This post follows a nanobody, a single-domain antibody of 118 residues, as its sequence is changed step by step against the ribosomal silencing factor RsfS from Gammaproteobacteria, a protein that keeps the two ribosomal subunits from joining. Everything here is computed, not measured: both the poses and the verdicts on binding come from predicted structures of the complex and the scores of their interfaces.

The target sequence is: MLREELKDFLADKADDMKAENIQIINVEGKSNVTDFMIVCTGTSKRHVASIAEHASEEVKKMGMDPLAMDGEEQGEWVILDMGTSMLHVMQEEQRELYQLEKLWG
The starting nanobody is: QVQLVESGGGLVQAGGSLRLSCAASRSILGMLLIGWYRQAPGKQRELVADIMSNGSLIYADSVKGRFTIARDNAKNTAYLQMNSLKPEDTAVYYCNALNLGRGARWLWGQGTQVTVSS

In silico complex, binder last:
């Protein structure tokens, strides 16, 4: 799967699980860790974890291996690191507090 | 692997002050955030304060005006100055950070006890 397709695939899989306020942030040249950040919101600890788990399972079905997934036990802010794209799944409280979109704006 | 080590906890009378330190074993420049959570007996862990990589400061409402978070990048250390301490601030205080390097992950310290006597 191409890099440009991966970011859209992650957003689509978050949408499958009814993630809210899905944003794709191009961080090429702004971050040394990835090219795209996909930020979305879940409504509960369980919902946040389920969004990240679904995305992880779907990329594995496509033959890709995540570099990491972490934060699932707390369910406040889960990260799925795919290398060229990184999915951030946050509860609304964390989404509003941290305003990730502004870090690379 | 980066380790976070807290220090500075202890017993203090209400109205007193403490300064907590969180020393990282490697540079904190690569961390999206570094900050503090606390957990009182029988309660869920709660955010106290965070400092973001862009310098933005986040405080829980219960500590605003009393606690100040800062970082010293040269020493790879974050600090929490706690003033006007109340018995309700009694908890184990945990340093935490989000490292976005290859294989992004959450980091947690071991915790340091803060006890505020009435």

Residues are numbered straight along each chain, not by an antibody scheme. In the starting model all three of the nanobody's binding loops touch the target. From CDR1, L32 sits among W77, L103 and W104 of the target, while L33 rests against W77 and Y98. From CDR2, D50 hydrogen-bonds to the target's Y98, M52 and I58 lie against that same tyrosine, I58 also reaches L97, and N54 touches L103. CDR3 covers the rest. Its L98 sits on the target's W77 and I79, L100 meets V33, R102 meets L67, and R105 lies near D70. The backbones of G103 and A104 hydrogen-bond to D81, and that of W106 to D70, while the W106 side chain stacks against W77 and hydrogen-bonds to its backbone. The surface is therefore mostly greasy and aromatic, with two acidic residues, D70 and D81, along one side. Each design below changes the best design so far, which at the outset is this one.

Q: N54 in CDR2 is a neutral, polar residue touching the target's L103. What does N54D, which adds a negative charge, do?

A: It outperforms the starting design in silico and becomes the best design so far. D54 keeps the contact with L103, and the binder's L100 now also reaches W104. One plausible reason is charge, since L103 has a lysine, K102, as its neighbor, though the model shows no direct contact between D54 and that lysine.

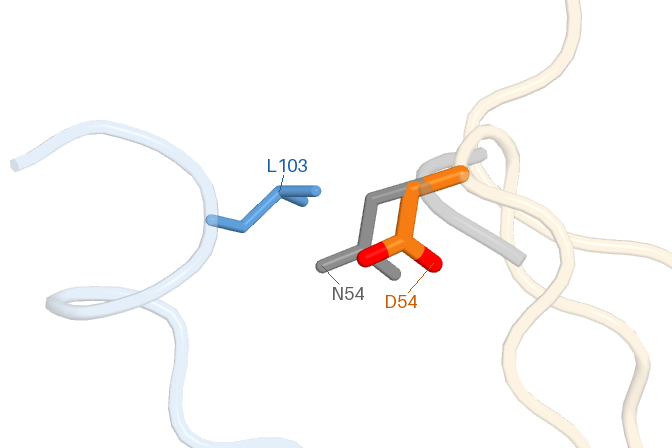
Close-up of N54D with the target's L103; the old side chain is gray, the new one orange and the target blue. The close-ups each come from a single predicted structure, whose polar contacts are dashed; the text goes by what most predictions agree on, which may be fewer bonds.

Q: L33 in CDR1 lies against the target's W77 and Y98. Can a stiff proline take its place, as L33P?

A: The calculation strongly disfavors it, and the best design so far stays as it was. P33 still touches W77 and Y98, but the neighboring L32 loses its hold on W77. Proline restricts the backbone, so the change may disturb the loop more than the contact itself.

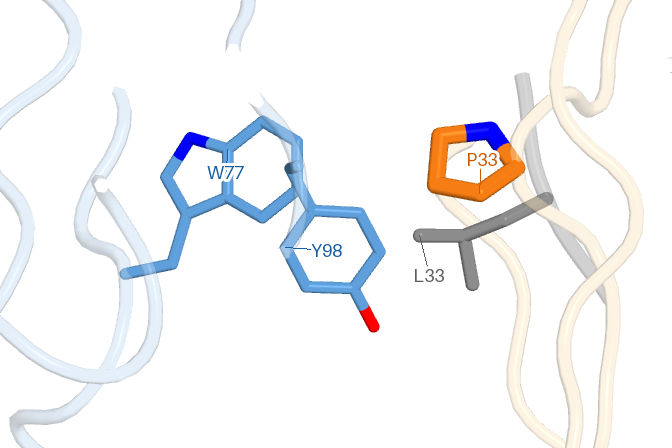
Close-up of L33P beside the target's W77 and Y98.

Q: What happens when three changes arrive together: G30D in CDR1, S53I in CDR2 and R105K in CDR3? Before them, G30 has no steady contact, S53 only grazes the target's L103, and R105 lightly touches D70.

A: The trio comes out ahead in the prediction and is carried forward. D30 now brushes the target's N32 and V33, I53 grazes L103 much as the serine did, and K105 forms a salt bridge with D70. Opposite charges make that last pairing a natural candidate for the gain, but the three changes were never separated. There are losses too: L98 lets go of I79, and the G103 backbone loses its hydrogen bond to D81.

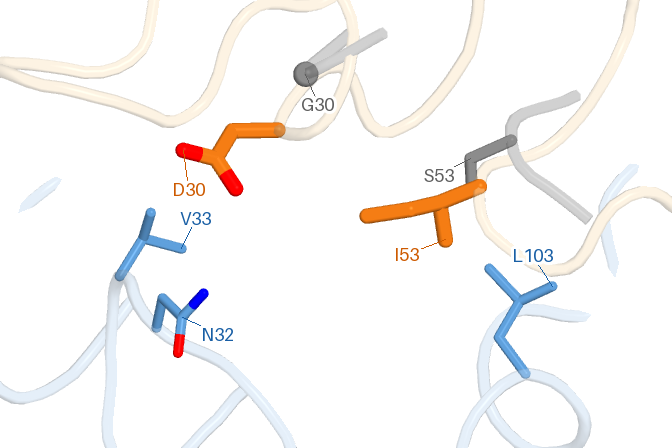
Close-up of S53I and G30D with the target's N32, V33 and L103.

Q: How does the interface take L32I and L33V in CDR1 together with D50Y in CDR2? These three positions surround the target's W77 and Y98.

A: This design falls far behind in the prediction, so its changes are dropped. I32 loses W77, though it keeps L103 and W104 and adds L100. V33 holds both of its old partners. Y50 still rests against Y98 but no longer hydrogen-bonds to it. The lost hydrogen bond and the lost tryptophan contact may both contribute, and the design can't say which matters more.

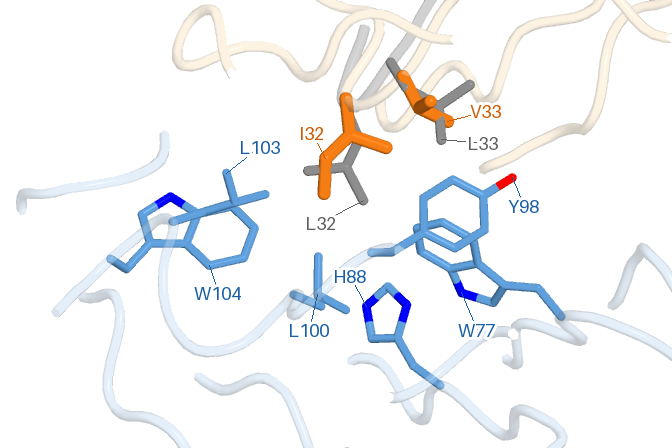
Close-up of L32I and L33V with the target's W77, H88, Y98, L100, L103 and W104.

Q: M31 in CDR1 has no steady contact, while M52 in CDR2 now touches both Y98 and L103 of the target. What follows from M31F plus M52L?

A: The pair is expected to enhance affinity and joins the best design so far. L52 keeps both partners, F31 still touches nothing steadily, and L98 regains I79. Leucine is less flexible than methionine, which may help it hold the same greasy contacts, but F31 came along with it and could have a share.

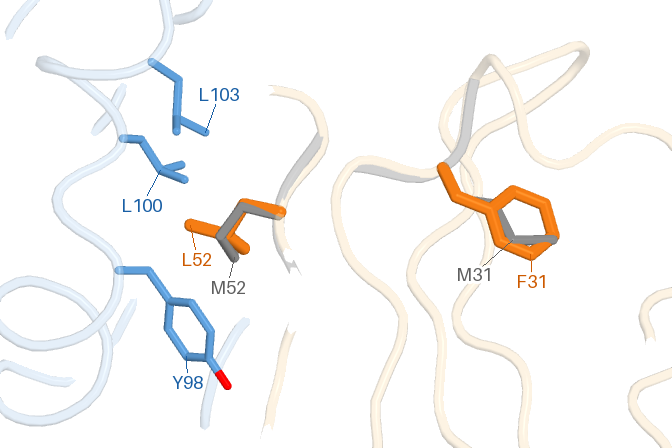
Close-up of M52L and M31F with the target's Y98, L100 and L103.

Q: D30 now rests against the target's V33, L52 against Y98 and L103, and G101 in CDR3 grazes V33. What do D30Y, L52G and G101P do to this arrangement?

A: Predicted affinity is far lower, and the best design so far is unchanged. The model can't place any of the three new side chains with confidence, so the contacts offer no detailed explanation. Glycine has no side chain to replace leucine's greasy contacts, which is one likely cost among three tangled changes.

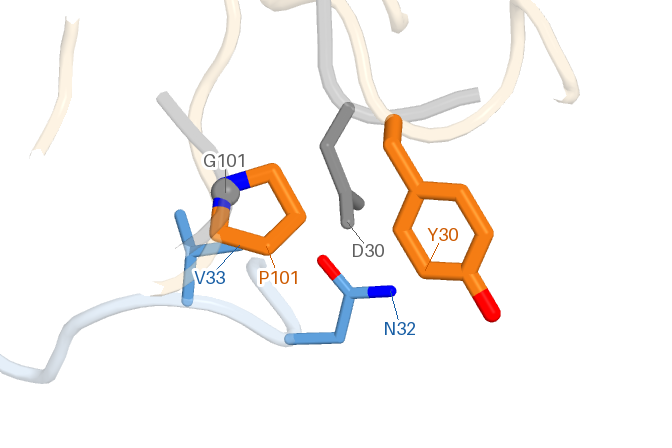
Close-up of D30Y and G101P with the target's N32 and V33.

Q: S56 in CDR2 has no steady contact with the target. Does S56T, which adds a single methyl group, matter?

A: The calculation scores it about level with the best design so far, which is kept. T56 touches nothing steadily either, although A104 picks up a contact with I79. A small change at a position away from the main contacts would be expected to do little.

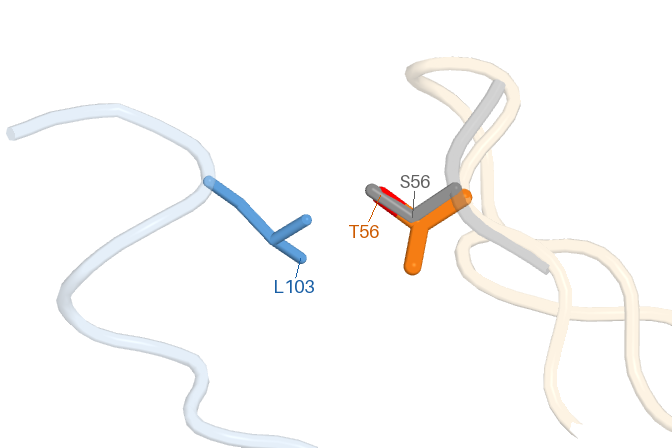
Close-up of S56T with the target's L103.

Q: L32 sits among the target's W77, L103 and W104. What if it becomes polar, as L32Q, while S56N changes the quiet position in CDR2?

A: The design underperforms in silico, and neither change is kept. Q32 holds on to W104 alone, N56 makes no steady contact, D30 loses V33, and L52 loses L103. A polar side chain is a poor match for such a greasy site, which probably explains much of the drop, though the two changes were made together.

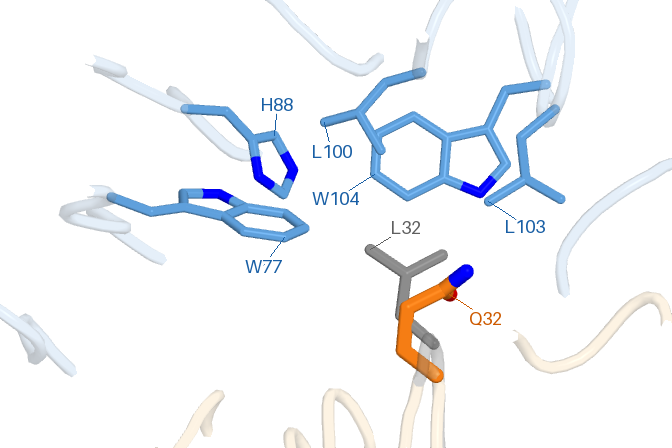
Close-up of L32Q with the target's W77, H88, L100, L103 and W104.

Q: L98 in CDR3 rests on the target's W77 and I79. Would a larger, aromatic side chain do better there, as L98F?

A: The calculation disfavors it by a wide margin, and L98 stays. F98 keeps I79 but trades W77 for H88, and D30 loses its contact with V33. The ring is probably too bulky to sit where the leucine did.

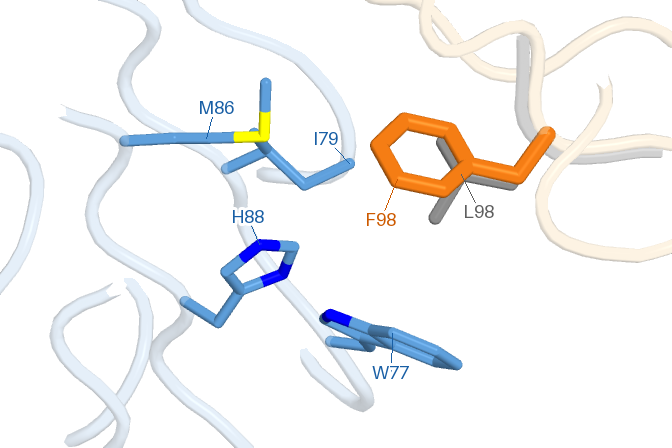
Close-up of L98F with the target's W77, I79, M86 and H88.

Q: If size is the concern at that position, what about L98I, which keeps the same number of atoms and only moves the branch?

A: Predicted affinity again drops sharply, and the leucine stays. I98 still touches both W77 and I79, and K105 even gains a contact with D70, while L32 loses L103. These contacts don't account for so large a fall. The site may simply be sensitive to side-chain shape.

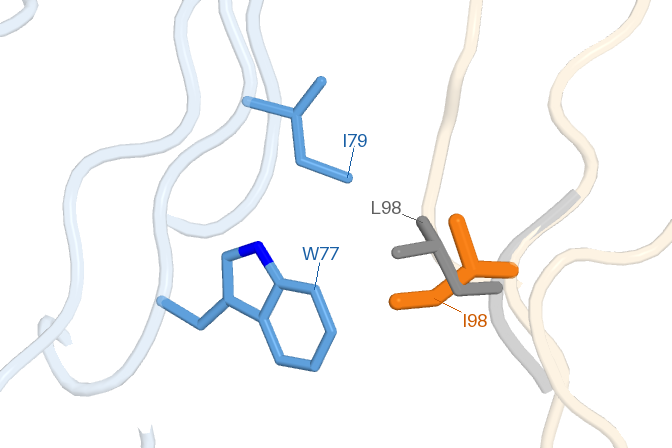
Close-up of L98I with the target's W77 and I79.

Q: I58 at the end of CDR2 touches the target's L97 and Y98. Can I58W cover more of that surface?

A: It comes out behind in the prediction, so isoleucine remains. W58 keeps L97 but loses Y98, even as K105 forms its salt bridge with D70. The extra bulk seems to cost a good contact without buying a new one.

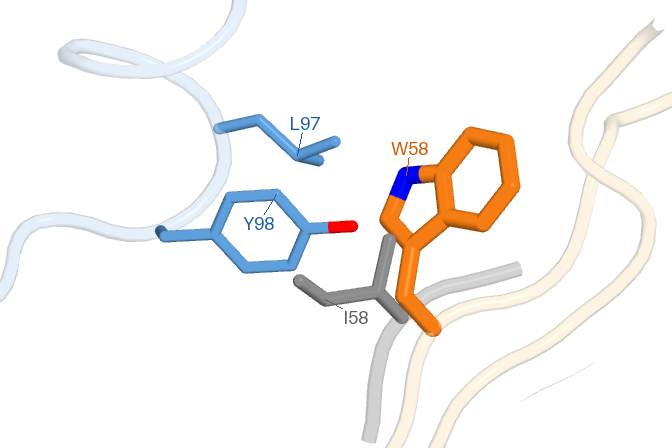
Close-up of I58W with the target's L97 and Y98.

Q: What do L32H in CDR1 and A104L and W106L in CDR3 do together? A104 meets the target's D81 through a backbone hydrogen bond, and W106 engages both D70 and W77.

A: This design is heavily disfavored by the calculation and goes no further. None of the three replacements has a trustworthy position in the model, so their new contacts can't be read. Leucine can't form the side-chain hydrogen bond that W106 makes to the backbone of W77, a probable loss, but the share of each change is unknown.

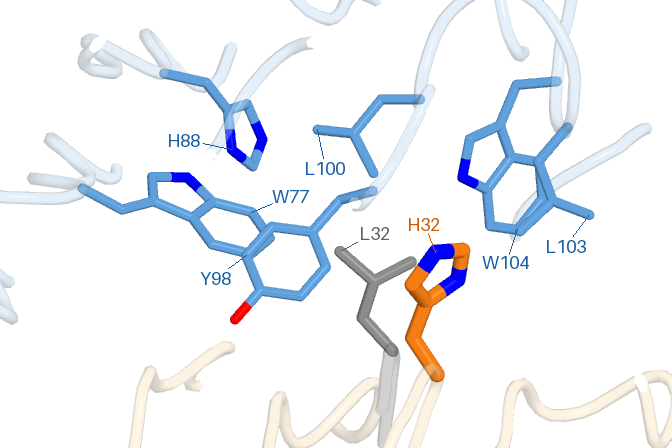
Close-up of L32H with the target's W77, H88, Y98, L100, L103 and W104.

Q: L100 in CDR3 now touches V33 and M86 of the target, and G103 grazes L67, A68 and D81. How does the design fare with L32V, L100F and G103N?

A: It trails the best design so far by a wide margin in silico. F100 touches more of the target than leucine did, reaching V33, M37, M86, H88 and W104, and N103 grazes the same residues as before. V32, however, keeps only W104, and D30 loses V33. The shorter valine may be unable to fill leucine's place, though the three changes can't be told apart.

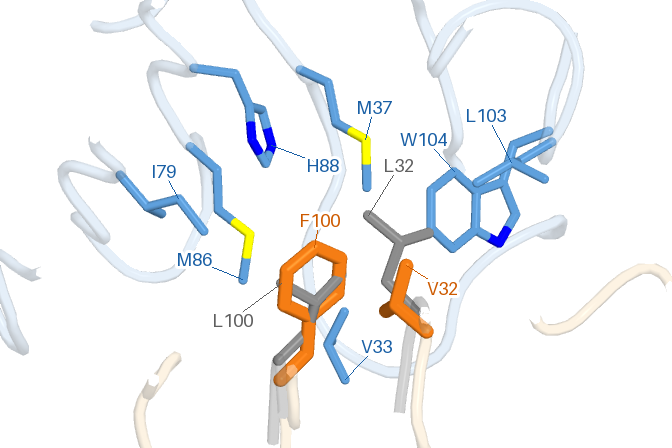
Close-up of L100F and L32V with the target's V33, M37, I79, M86, H88, L103 and W104.

Q: Is a slimmer, flexible side chain welcome at the same CDR3 position, as L100M alone?

A: This change is expected to reduce affinity, and L100 is retained. M100 keeps V33 and M86 and adds H88, yet D30 loses V33. Methionine's floppier chain may cost more to hold in place than the extra contact returns.

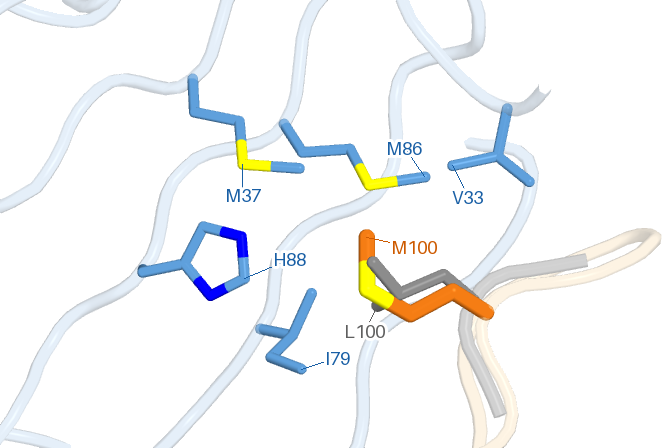
Close-up of L100M with the target's V33, M37, I79, M86 and H88.

Q: What becomes of the design when D50M and D54Y remove two acids from CDR2 and A104R adds a positive charge to CDR3?

A: Predicted affinity is much lower, and the best design so far stands. The model gives no reliable placement for any of the new side chains. Methionine can't replace the hydrogen bond from D50 to the target's Y98, a likely part of the loss, but the other two changes may weigh just as much.

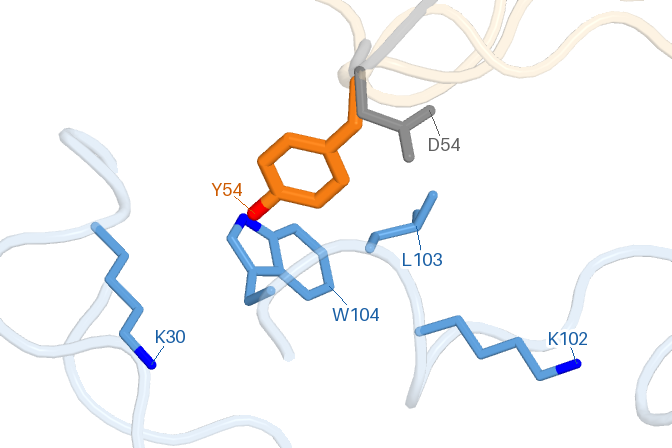
Close-up of D54Y, laid onto the earlier design's pose, with the target's K30, K102, L103 and W104.

Q: L32 returns on its own. Can L32R, long and positively charged, make up for the lost leucine by finding a hydrogen bond?

A: No; it underperforms badly in silico, and L32 stays. R32 does hydrogen-bond to the backbone of the target's L103 and still rests against W104, but it gives up W77. D30 also loses V33, and D54 loses L103. Burying a charge among greasy residues is costly, and one hydrogen bond apparently doesn't repay it.

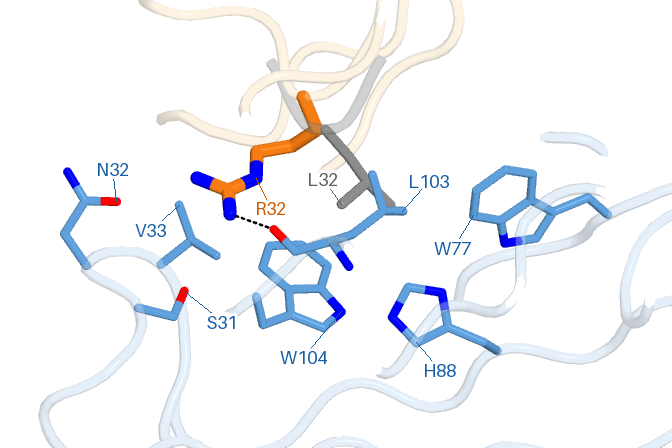
Close-up of L32R with the target's S31, N32, V33, W77, H88, L103 and W104.

Q: What is the effect of D30G and L32I in CDR1 combined with L100F in CDR3?

A: The calculation places this design far behind, and none of it is kept. G30 has no steady contact, where D30 had met V33. I32 keeps W104 but not W77 or L103, while F100 holds V33 and M86 and adds H88. The thinner contact in CDR1 is the likeliest reason, with the blame shared among changes that weren't separated.

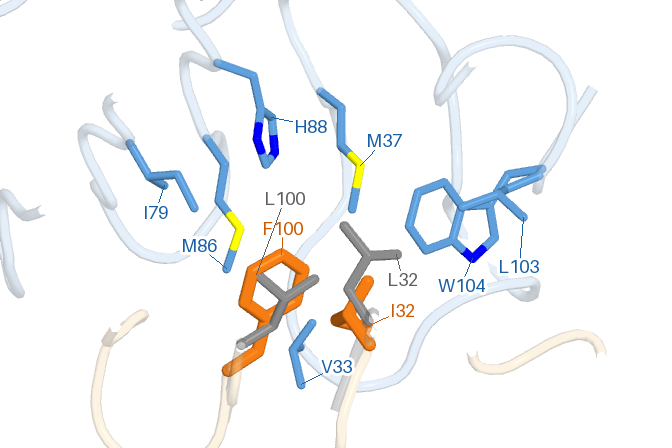
Close-up of L100F and L32I with the target's V33, M37, I79, M86, H88, L103 and W104.

Q: G101 at the tip of CDR3 only grazes the target's V33. Does G101R, with a long side chain, turn that into something firmer?

A: The contact does get firmer, but the design is behind in the prediction, and the glycine stays. R101 rests against V33, and A104 gains I79, while D30 loses its own place at V33. The large arginine may be crowding out the aspartate.

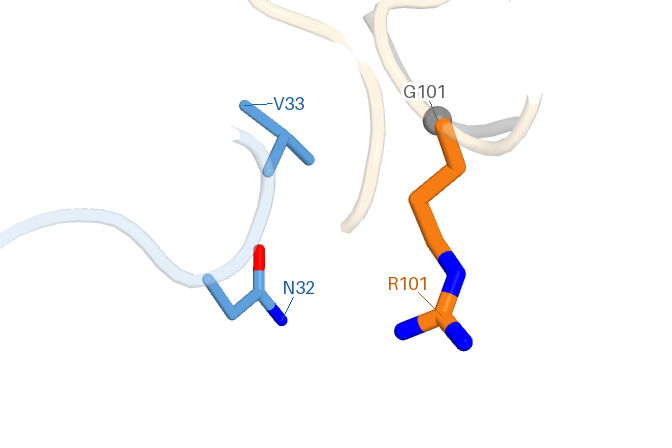
Close-up of G101R with the target's N32 and V33.

The best design overall is therefore the one carrying G30D, M31F, M52L, S53I, N54D and R105K, and its predicted affinity is far higher than that of the starting nanobody.

The final sequence is: QVQLVESGGGLVQAGGSLRLSCAASRSILDFLLIGWYRQAPGKQRELVADILIDGSLIYADSVKGRFTIARDNAKNTAYLQMNSLKPEDTAVYYCNALNLGRGAKWLWGQGTQVTVSS

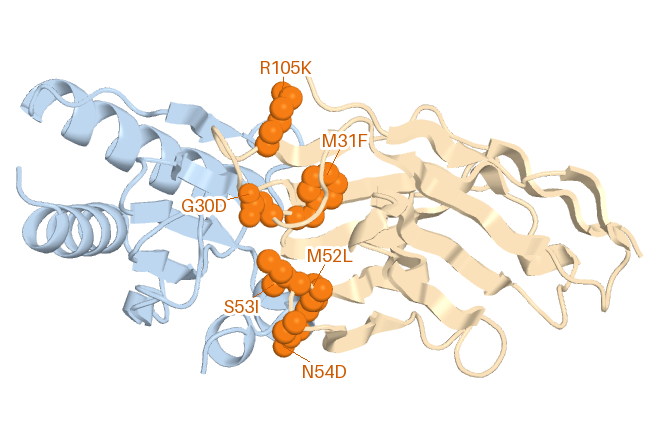
The whole final complex, with the target in pale blue, the binder in pale orange and the side chains that differ from the start as orange spheres.

What does this target want from a binder? The predictions favor a greasy core of well-fitted leucines. At position 32, leucine reaches W77, L103 and W104 of the target together, and every replacement tried there comes out behind. Arginine shows this on its own; the others came with company. Position 98 also favors leucine, since both phenylalanine and isoleucine fall far behind as single changes. At position 100, methionine alone does worse, and phenylalanine appears only in losing combinations, even though both touch more of the target. More contact isn't automatically better contact.

Around the target's Y98, position 33 favors leucine over proline, and position 58 favors isoleucine over tryptophan. Leucine at 52 looks suitable, though it arrived with M31F. An acid at 50 supplies a hydrogen bond to Y98, and designs without it do poorly, always with other changes present. At 54, aspartate beats asparagine in a clean comparison.

Along the target's acidic side, the backbone of A104 meets D81, while W106 bonds with D70 and W77. Changes at both positions appear only in losing combinations, so keeping them is the cautious choice. A positive charge at 105 makes sense near D70, although the gain from lysine over arginine was never isolated. Near V33, a small acid at 30 and a glycine at 101 seem to go together, and arginine at 101 is disfavored. What the predictions advise against is polar or charged side chains in the leucine sites, bulky ones where the fit is already close, and proline in CDR1 at position 33.